Antibody Fv variants against an archaeal flagella cluster protein

The target was a flagella cluster protein from Archaea: MTGFDLRGERHRLKQLTDDGDAKLFENRAGVPCPVCGERFARLFVAERESVSFPENDGSRFCLLRDGASVHLFRH

The starting heavy chain (HC) and light chain (LC), each numbered sequentially, were: VH: QVQLVQSGAEVKKPGASVKVSCKASGYTFTDHVINWMRQAPGQGLEWMGWIRPKNGRTTYADKFQGRVTFTLDTSISTAYMELSRLRSDDTAVYYCARKIALIPFAGFDKWGQGTLVTVSS VL: DVVMTQSPLSLPVTLGQPASISCRSSQSLVDFFGTNLLHWYLQKPGQSPQLLIYLASRRYWGVPDRFSGSGSGTDFTLKISRVEAEDVGVYYCMQTQQAPRTFGQGTKLEIK

This is the structural model for those sequences.
Amino acid sequence: MTGFDLRGERHRLKQLTDDGDAKLFENRAGVPCPVCGERFARLFVAERESVSFPENDGSRFCLLRDGASVHLFRH
Amino acid sequence: QVQLVQSGAEVKKPGASVKVSCKASGYTFTDHVINWMRQAPGQGLEWMGWIRPKNGRTTYADKFQGRVTFTLDTSISTAYMELSRLRSDDTAVYYCARKIALIPFAGFDKWGQGTLVTVSS
Amino acid sequence: DVVMTQSPLSLPVTLGQPASISCRSSQSLVDFFGTNLLHWYLQKPGQSPQLLIYLASRRYWGVPDRFSGSGSGTDFTLKISRVEAEDVGVYYCMQTQQAPRTFGQGTKLEIK
């Protein structure tokens, strides 16, 4: 199994934005993280090979690579 | 050297359509999402949506859904915006702009020179 | 939609003096790792907008260091330490935290 089933969980996540290269979702329904099993607050999905986050507030995250996409689950 | 060069001014009658082109140069066209904005005379800026040249995916602001279409010709590094069923309140300068590529949800770092579309009876 | 409110809407300034422009959003613009998705543009007379500041505080390449951005959450400020004649135009803030992307009403900076 090689992916998070976003389509199956879509009704439990609120899409906040999509800039064409990346999407951001809010986890309002307590969907478990597919990497660690714990609750996560936000899901970031990028379809680029590299992205830059100029700032980091020290939040814990899990990374899942799914084909051409990168999913980051912020806890 | 990064440039977005837009097509020239247009005068249209109500009910017509207009197609504005935006030709990119000086960078890899498929690396940057193209956003479209407009600005009515003496007014502020309004976002219309974007198109992703890498795969053609689009998003349109709800206000324009059903009247605006974004298309591409990647062989000539050109994006197009077509607005149909024009009204006098569509009179504006239309801009294309590219999004900063590597930083998620970043702003637009290069803008076209703008295309004035005048809709008059 | 996220409403962006700028103040003042008109800003007459004496050459060489500082200027300050406020931008307030109707909801927090803080994103994934604490990034503020707020950007500043200058539209000089007769020109297209140009990016000055992105992510609230980061100066775009080639922008003079007399421009600085600050703030977080819902309250943001653009400062010009010493206004020059070339700074005349309309300043816009824009948020990218949510669709649709929205701009402030603009602040027209003029030399008095």

All structures and outcomes here were predicted by computation, and none was tested experimentally.

The first mutant was HC Phe105His, in CDR-H3. The phenylalanine lay among target Thr17, Asp19, Ala22, Lys23, Leu24 and Phe44, with its backbone hydrogen-bonded to Asp19. The mutant ranked lower than the start. It could not be placed reliably on the target, so its contacts were unknown, but histidine was probably too polar for this partly hydrophobic pocket.

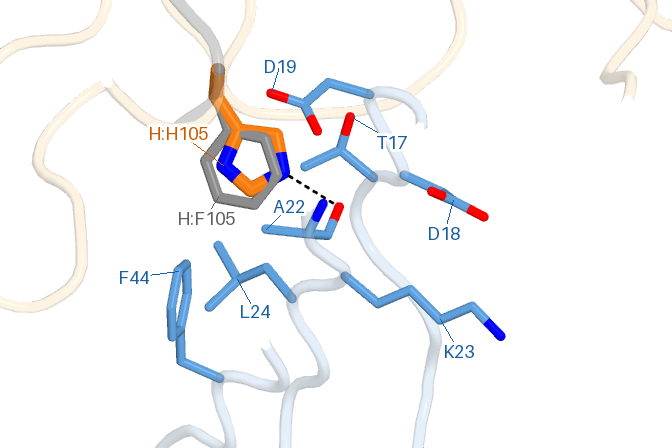
HC Phe105His, with the old side chain in gray, the new one in orange, and target residues including Ala22, Leu24 and Phe44 in blue. In every panel, a dashed line is a polar contact in that particular model; the text counts only contacts that most of the models share.

HC Phe105Asn replaced the same pocket-filling ring with a small amide. The predicted effect was negative, and the starting sequence remained the working design. Here too the binding geometry was uncertain. Taken together, the two edits suggested that the pocket preferred a large nonpolar side chain.

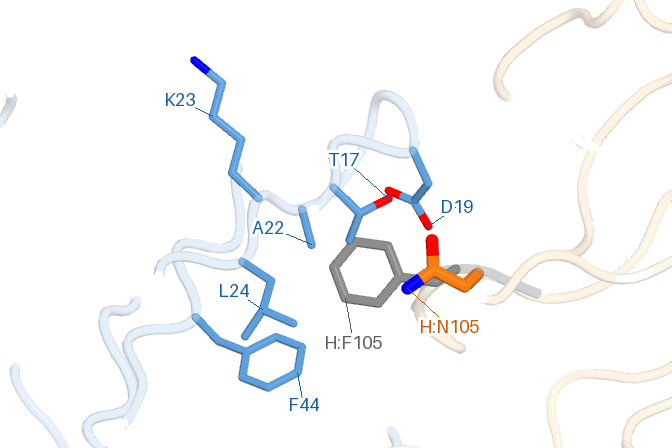
HC Phe105Asn with target Thr17, Asp19, Ala22, Lys23, Leu24 and Phe44.

LC Arg101Trp changed a CDR-L3 arginine that hydrogen-bonded to target Thr17 and the backbone of Asp18. The modelled interaction got stronger, and the edit entered the working design. Tryptophan rested against target Asp19, while HC Leu102 picked up contact with target Arg48. Packing by the broad ring may have been worth more than the hydrogen bonds of a flexible, charged side chain.

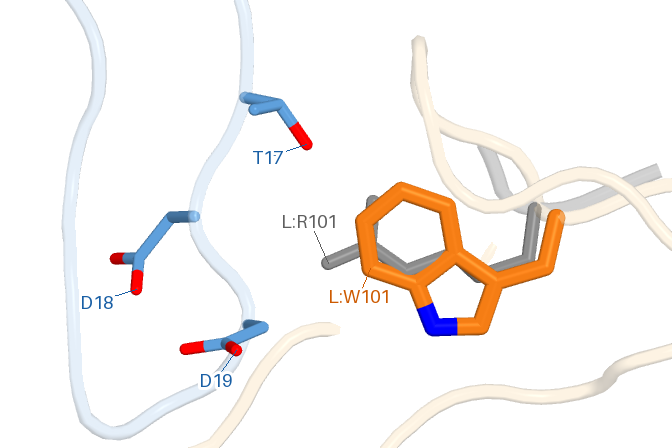
LC Arg101Trp beside target Thr17, Asp18 and Asp19.

In the same loop, LC Gln98Tyr replaced a glutamine that only grazed target Leu16 and Thr17. This was predicted to be beneficial and was kept. Tyrosine packed against Leu16, plausibly covering that hydrophobic side chain better. Backbone hydrogen bonds also formed from LC Gly34, Thr96 and Ala99 to target Asp57, Thr17 and Leu16, respectively, although HC Leu102 and LC Phe32 gave up some contacts.

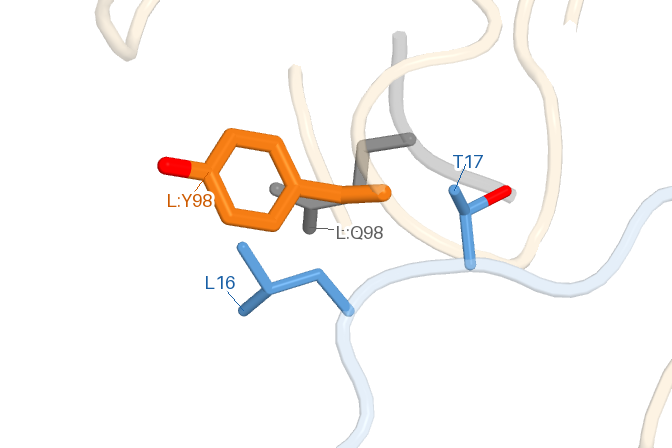
LC Gln98Tyr beside target Leu16 and Thr17.

LC Ala99Thr altered the neighboring residue, whose backbone was hydrogen-bonded to that of target Leu16. The mutant ranked higher and became the working design. Threonine kept the same bond and added nothing new, so the contacts did not explain the gain.

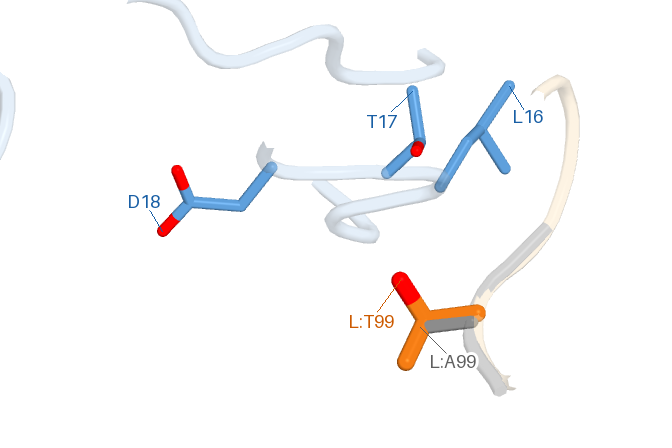
LC Ala99Thr with target Leu16, Thr17 and Asp18.

LC Trp101Met removed the tryptophan, which lay against target Asp19 and by now also hydrogen-bonded to Thr17. By the score, the mutant was inferior to the working design. Methionine still reached Asp19 but made no bond to Thr17, and a few contacts shifted elsewhere. The indole's combination of a flat surface and a hydrogen bond donor seemed to suit this site.

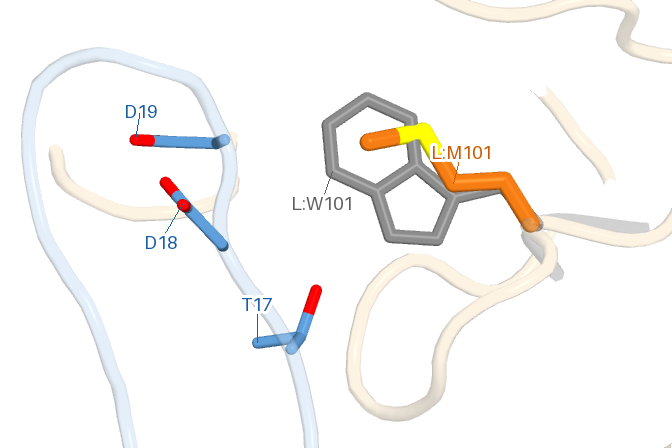
LC Trp101Met with target Thr17, Asp18 and Asp19.

HC Arg52Asn shortened a CDR-H2 residue that packed against target Gly20 and Asp21, bonding to the backbone of the former and forming a salt bridge with the latter. The modelled interaction got weaker. Asparagine retained only the Gly20 hydrogen bond, and HC Lys54 now sat near the similarly charged target Arg48. Losing a positive partner for the acidic loop was the likely cost.

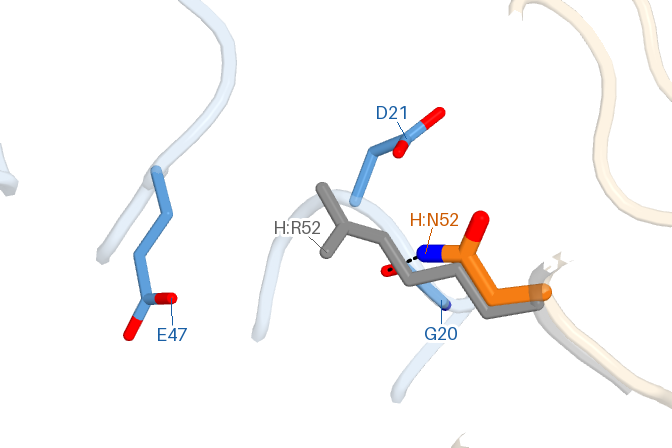
HC Arg52Asn near target Gly20, Asp21 and Glu47.

LC Thr99Tyr put a large ring where threonine had made just its backbone bond to target Leu16. The predicted effect was strongly negative. Tyrosine preserved that bond, packed against target Asp18 and hydrogen-bonded to its backbone, but HC Leu102 lost its packing along target Ser50, Val51 and Ser52. Accommodating the ring may have shifted the antibody at the expense of CDR-H3.

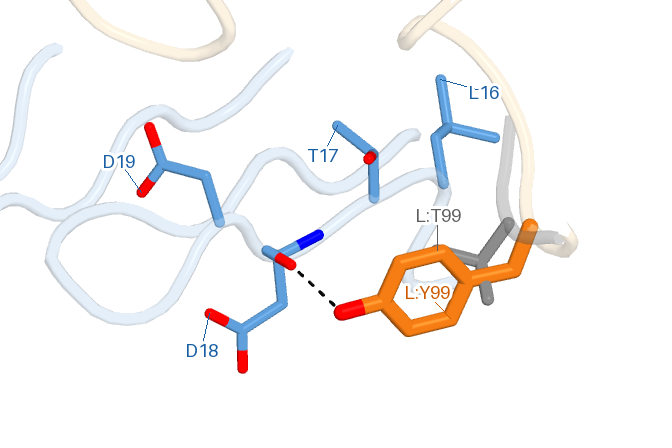
LC Thr99Tyr alongside target Leu16 through Asp19.

LC Phe32Pro/Arg58Trp/Thr99Val spanned all three light chain loops. In CDR-L1, Phe32 had contacted target Arg42, Phe44, Phe53, Leu72 and Arg74. LC Arg58 had lain on target Pro54 and paired with Glu55, and LC Thr99 had bonded to the target's Leu16 backbone. The mutant ranked far lower. Proline touched only Arg42, tryptophan kept Pro54 without the salt bridge, and valine kept the backbone bond while adding contact with target Thr17. Reduced hydrophobic coverage and the lost charge pair were plausible causes, though the edits could not be judged separately.

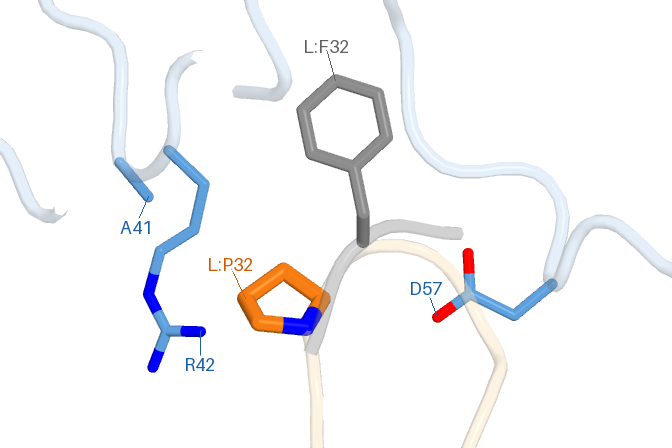
LC Phe32Pro, with the old binder laid onto the new pose, near target Ala41, Arg42 and Asp57.

The next mutant combined HC Trp50Asp/Ile103Val with LC Thr35Asn. HC Trp50 had covered target Asp18, Asp19 and Gly20 and bonded to the Asp18 backbone, HC Ile103 had rested on target Pro54, and LC Thr35 had hardly reached target Glu55. The modelled interaction became much weaker. The new aspartate made little contact, and HC Arg57 lost its bonds to Asp18 and Gly20. Valine still met Pro54, and asparagine engaged Glu55. Trading a large ring for a negative charge beside an acidic loop was the most suspect change, but it was not tested alone.

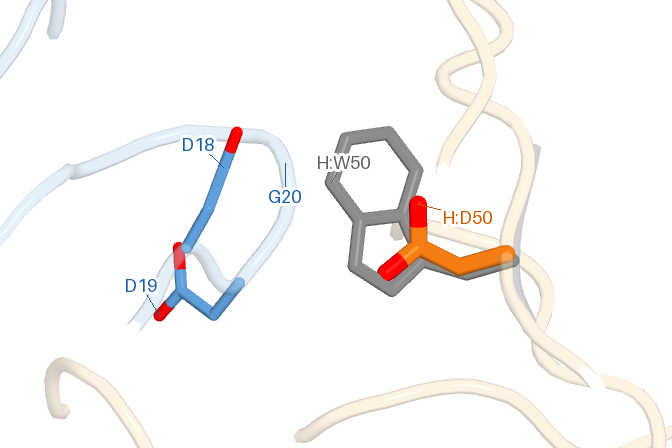
HC Trp50Asp with target Asp18, Asp19 and Gly20.

HC Arg57Leu/Ala101Trp came together with LC Thr96Leu. HC Arg57 had formed a salt bridge with target Asp18 and a hydrogen bond to the Gly20 backbone, while lying near the target's positive Lys23. The backbones of HC Ala101 and LC Thr96 had bonded to target Arg48 and Thr17, respectively. The combination was predicted to be deleterious. HC Leu57 found no lasting contact, HC Trp101 packed against Arg48 in place of the hydrogen bond, and LC Leu96 kept its bond. Losing the arginine's polar contacts may have outweighed any relief of repulsion.

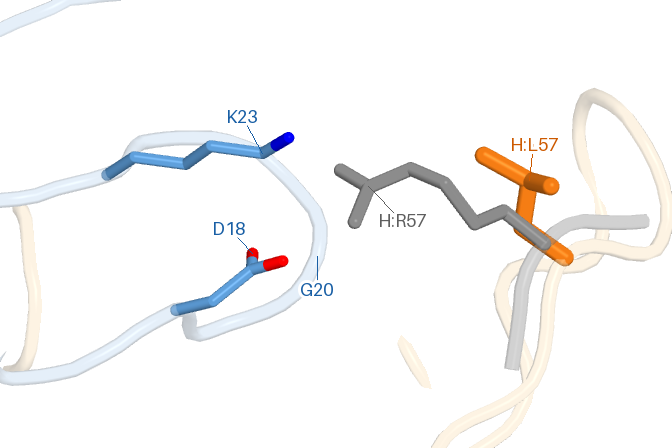
HC Arg57Leu near target Asp18, Gly20 and Lys23.

HC Val33His enlarged a CDR-H1 residue that sat against target Gly20. This mutant was far inferior by the score. Histidine hydrogen-bonded to the target backbone from Asp19 to Asp21 and to the Asp21 side chain, yet HC Leu102 traded its packing on target Ser50, Val51 and Ser52 for Arg48. As with LC Thr99Tyr, extra bulk near the acidic loop may have disturbed the wider fit despite the added bonds.

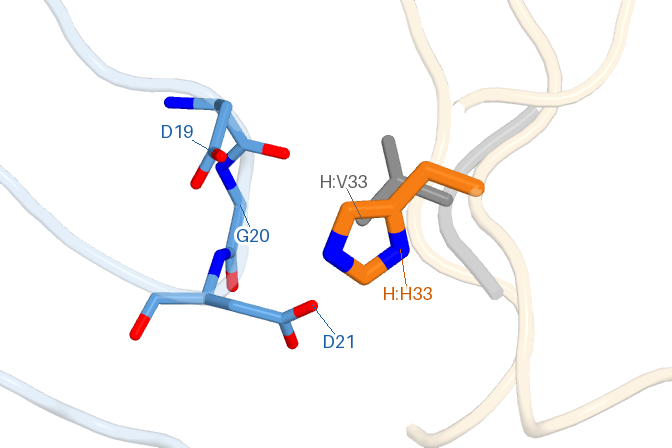
HC Val33His beside target Asp19, Gly20 and Asp21.

HC Ala101Met was combined with LC Asp31Glu/Phe32Leu. In the working design, the alanine's backbone bonded to target Arg48, the aspartate touched target Leu24, and the phenylalanine met target Arg42, Phe44, Phe53, Leu72 and Arg74. The predicted effect was positive, and all three edits were carried forward. Methionine packed along Arg48, glutamate kept Leu24 and formed a salt bridge with Arg42, and leucine settled against Leu24, Phe44 and Arg74. LC Phe33 gained Leu72 and Arg74, while HC Leu102 lost some packing. The longer acid and the redistributed hydrophobic contacts could both have helped, and no single edit could be credited.

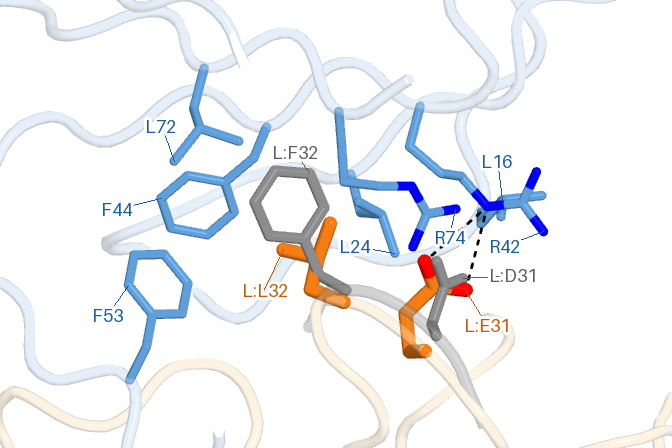
LC Asp31Glu/Phe32Leu among target residues including Leu24, Arg42, Phe44, Leu72 and Arg74.

LC Arg58Met removed the charge from a CDR-L2 residue that lay on target Pro54, bonded to its backbone and formed a salt bridge with Glu55. The mutant ranked below the working design. Methionine only brushed Pro54 and made neither polar contact, suggesting that a long side chain was not enough without arginine's charged, hydrogen-bonding tip.

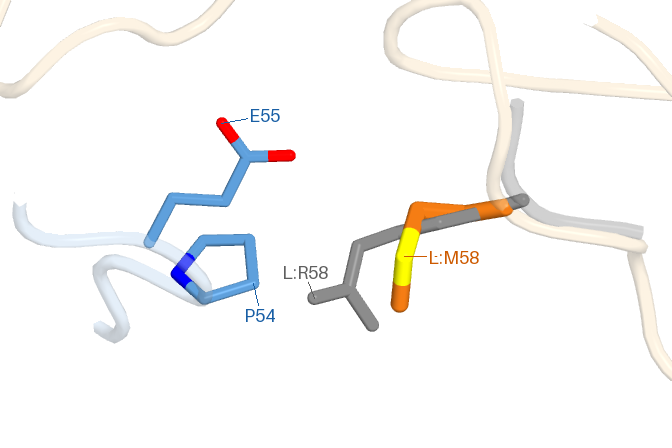
LC Arg58Met with target Pro54 and Glu55.

LC Thr35Asn was then made alone, at the CDR-L1 position that scarcely touched target Glu55. It was predicted to be deleterious. Asparagine packed against Glu55 and bonded to its backbone, while LC Phe33 gained target Asn56 and LC Leu32 lost target Arg74. A small rearrangement of the loop was possible, but the contacts offered no clear explanation.

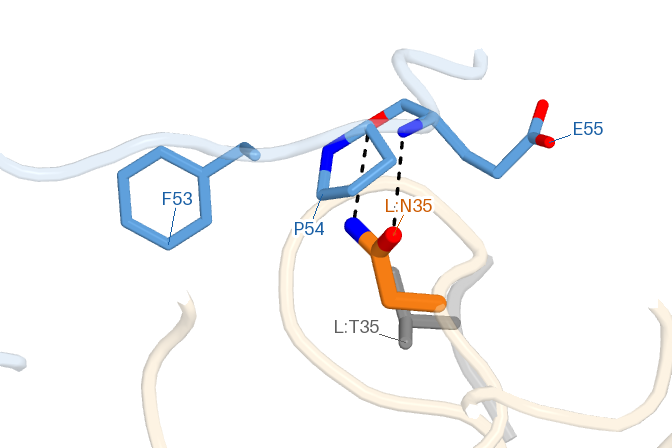
LC Thr35Asn near target Phe53, Pro54 and Glu55.

HC Lys99Ser/Leu102Asn was paired with LC Trp101Met. In CDR-H3, the lysine had formed a salt bridge with target Asp19, and the leucine had touched target Ser50 while pairing backbones with Ser52. The tryptophan had contacted target Thr17 and Asp19. The modelled interaction weakened. Serine fell almost out of reach of Asp19, and methionine again lacked the Thr17 bond, although asparagine kept the backbone pairing and added hydrogen bonds to target Arg48 and Ser50. The LC edit had already ranked lower alone, and the missing salt bridge may have contributed too.

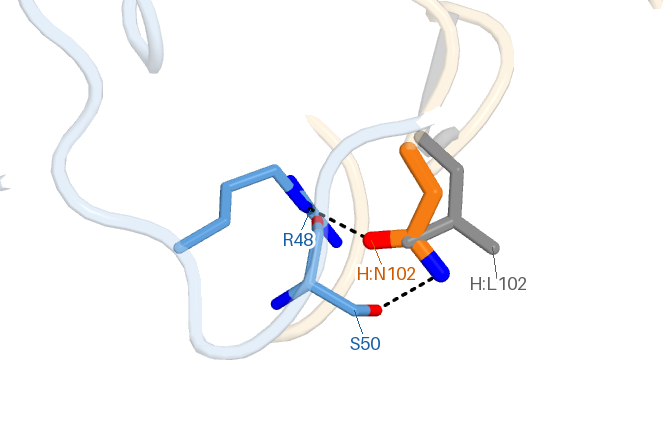
HC Leu102Asn beside target Arg48 and Ser50.

LC Leu32Ile moved the branch point of a side chain that contacted target Leu24, Phe44 and Arg74. The predicted effect was negative. Isoleucine held on to Leu24 and Phe44 but exchanged Arg74 for target Phe53. Since the two side chains are alike in size and hydrophobicity, shape probably made the difference.

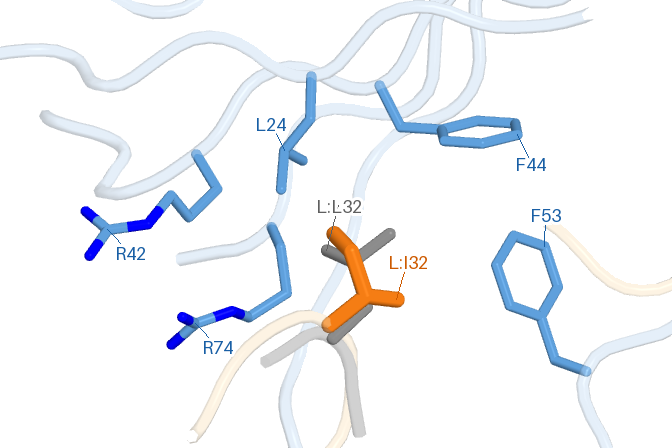
LC Leu32Ile with target Leu24, Arg42, Phe44, Phe53 and Arg74.

HC Thr59Ala trimmed a CDR-H2 residue in marginal contact with target Asp18. The edit was predicted to be neutral and was not kept. Alanine had no persistent contact with the target, consistent with the threonine having contributed little.

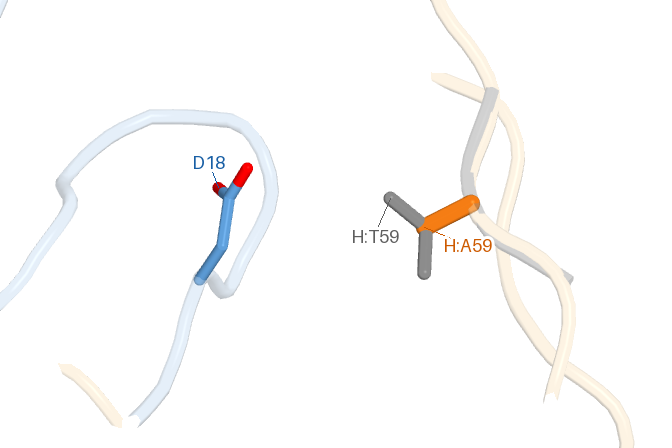
HC Thr59Ala near target Asp18.

The best design overall carried HC Ala101Met and LC Asp31Glu/Phe32Leu/Gln98Tyr/Ala99Thr/Arg101Trp. It ranked far higher than the start, and its interface was predicted with confidence. Its sequence was: VH: QVQLVQSGAEVKKPGASVKVSCKASGYTFTDHVINWMRQAPGQGLEWMGWIRPKNGRTTYADKFQGRVTFTLDTSISTAYMELSRLRSDDTAVYYCARKIMLIPFAGFDKWGQGTLVTVSS VL: DVVMTQSPLSLPVTLGQPASISCRSSQSLVELFGTNLLHWYLQKPGQSPQLLIYLASRRYWGVPDRFSGSGSGTDFTLKISRVEAEDVGVYYCMQTQYTPWTFGQGTKLEIK

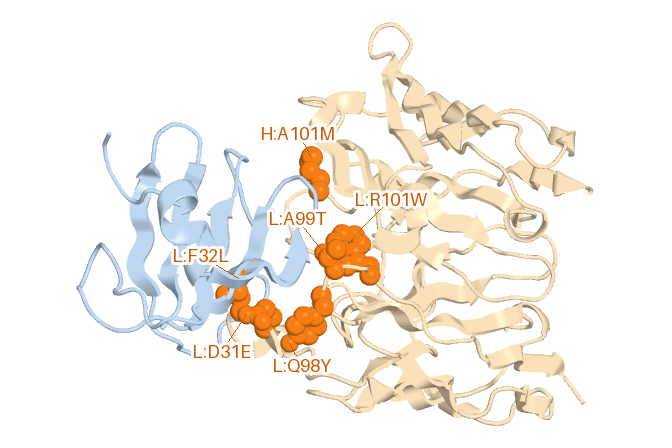
The whole final complex, with the target in pale blue, the binder in pale orange and the side chains that differ from the start as orange spheres.

The predictions favored a binder that surrounded the target's acidic Asp18 to Asp21 segment with positive charges and aromatic rings. HC Arg52, Arg57 and Lys99 supplied the salt bridges, and HC Trp50 and LC Trp101 supplied packing and hydrogen bonds. Charges were also matched elsewhere, with LC Arg58 facing target Glu55 and LC Glu31 facing target Arg42. The evidence for HC positions 50, 57, 99 and 101 and LC position 31 came only from contacts and combined edits.

On the target's hydrophobic surface, the preferred residues were HC Phe105 and LC Leu32 against Leu24 and Phe44, and LC Tyr98 against Leu16. The unedited LC Phe33 covered target Phe53, Phe61 and Leu72, and HC Met101 lay along target Arg48. HC Leu102 and LC Thr99 paired their backbones with target Ser52 and Leu16, respectively.

The predictions disfavored polar replacements for HC Phe105, removal of the salt-bridging arginines, and bulky rings in place of the compact HC Val33 or LC Thr99. Extra hydrogen bonds were a poor guide on their own, since several mutants that gained them lost packing elsewhere and ranked lower.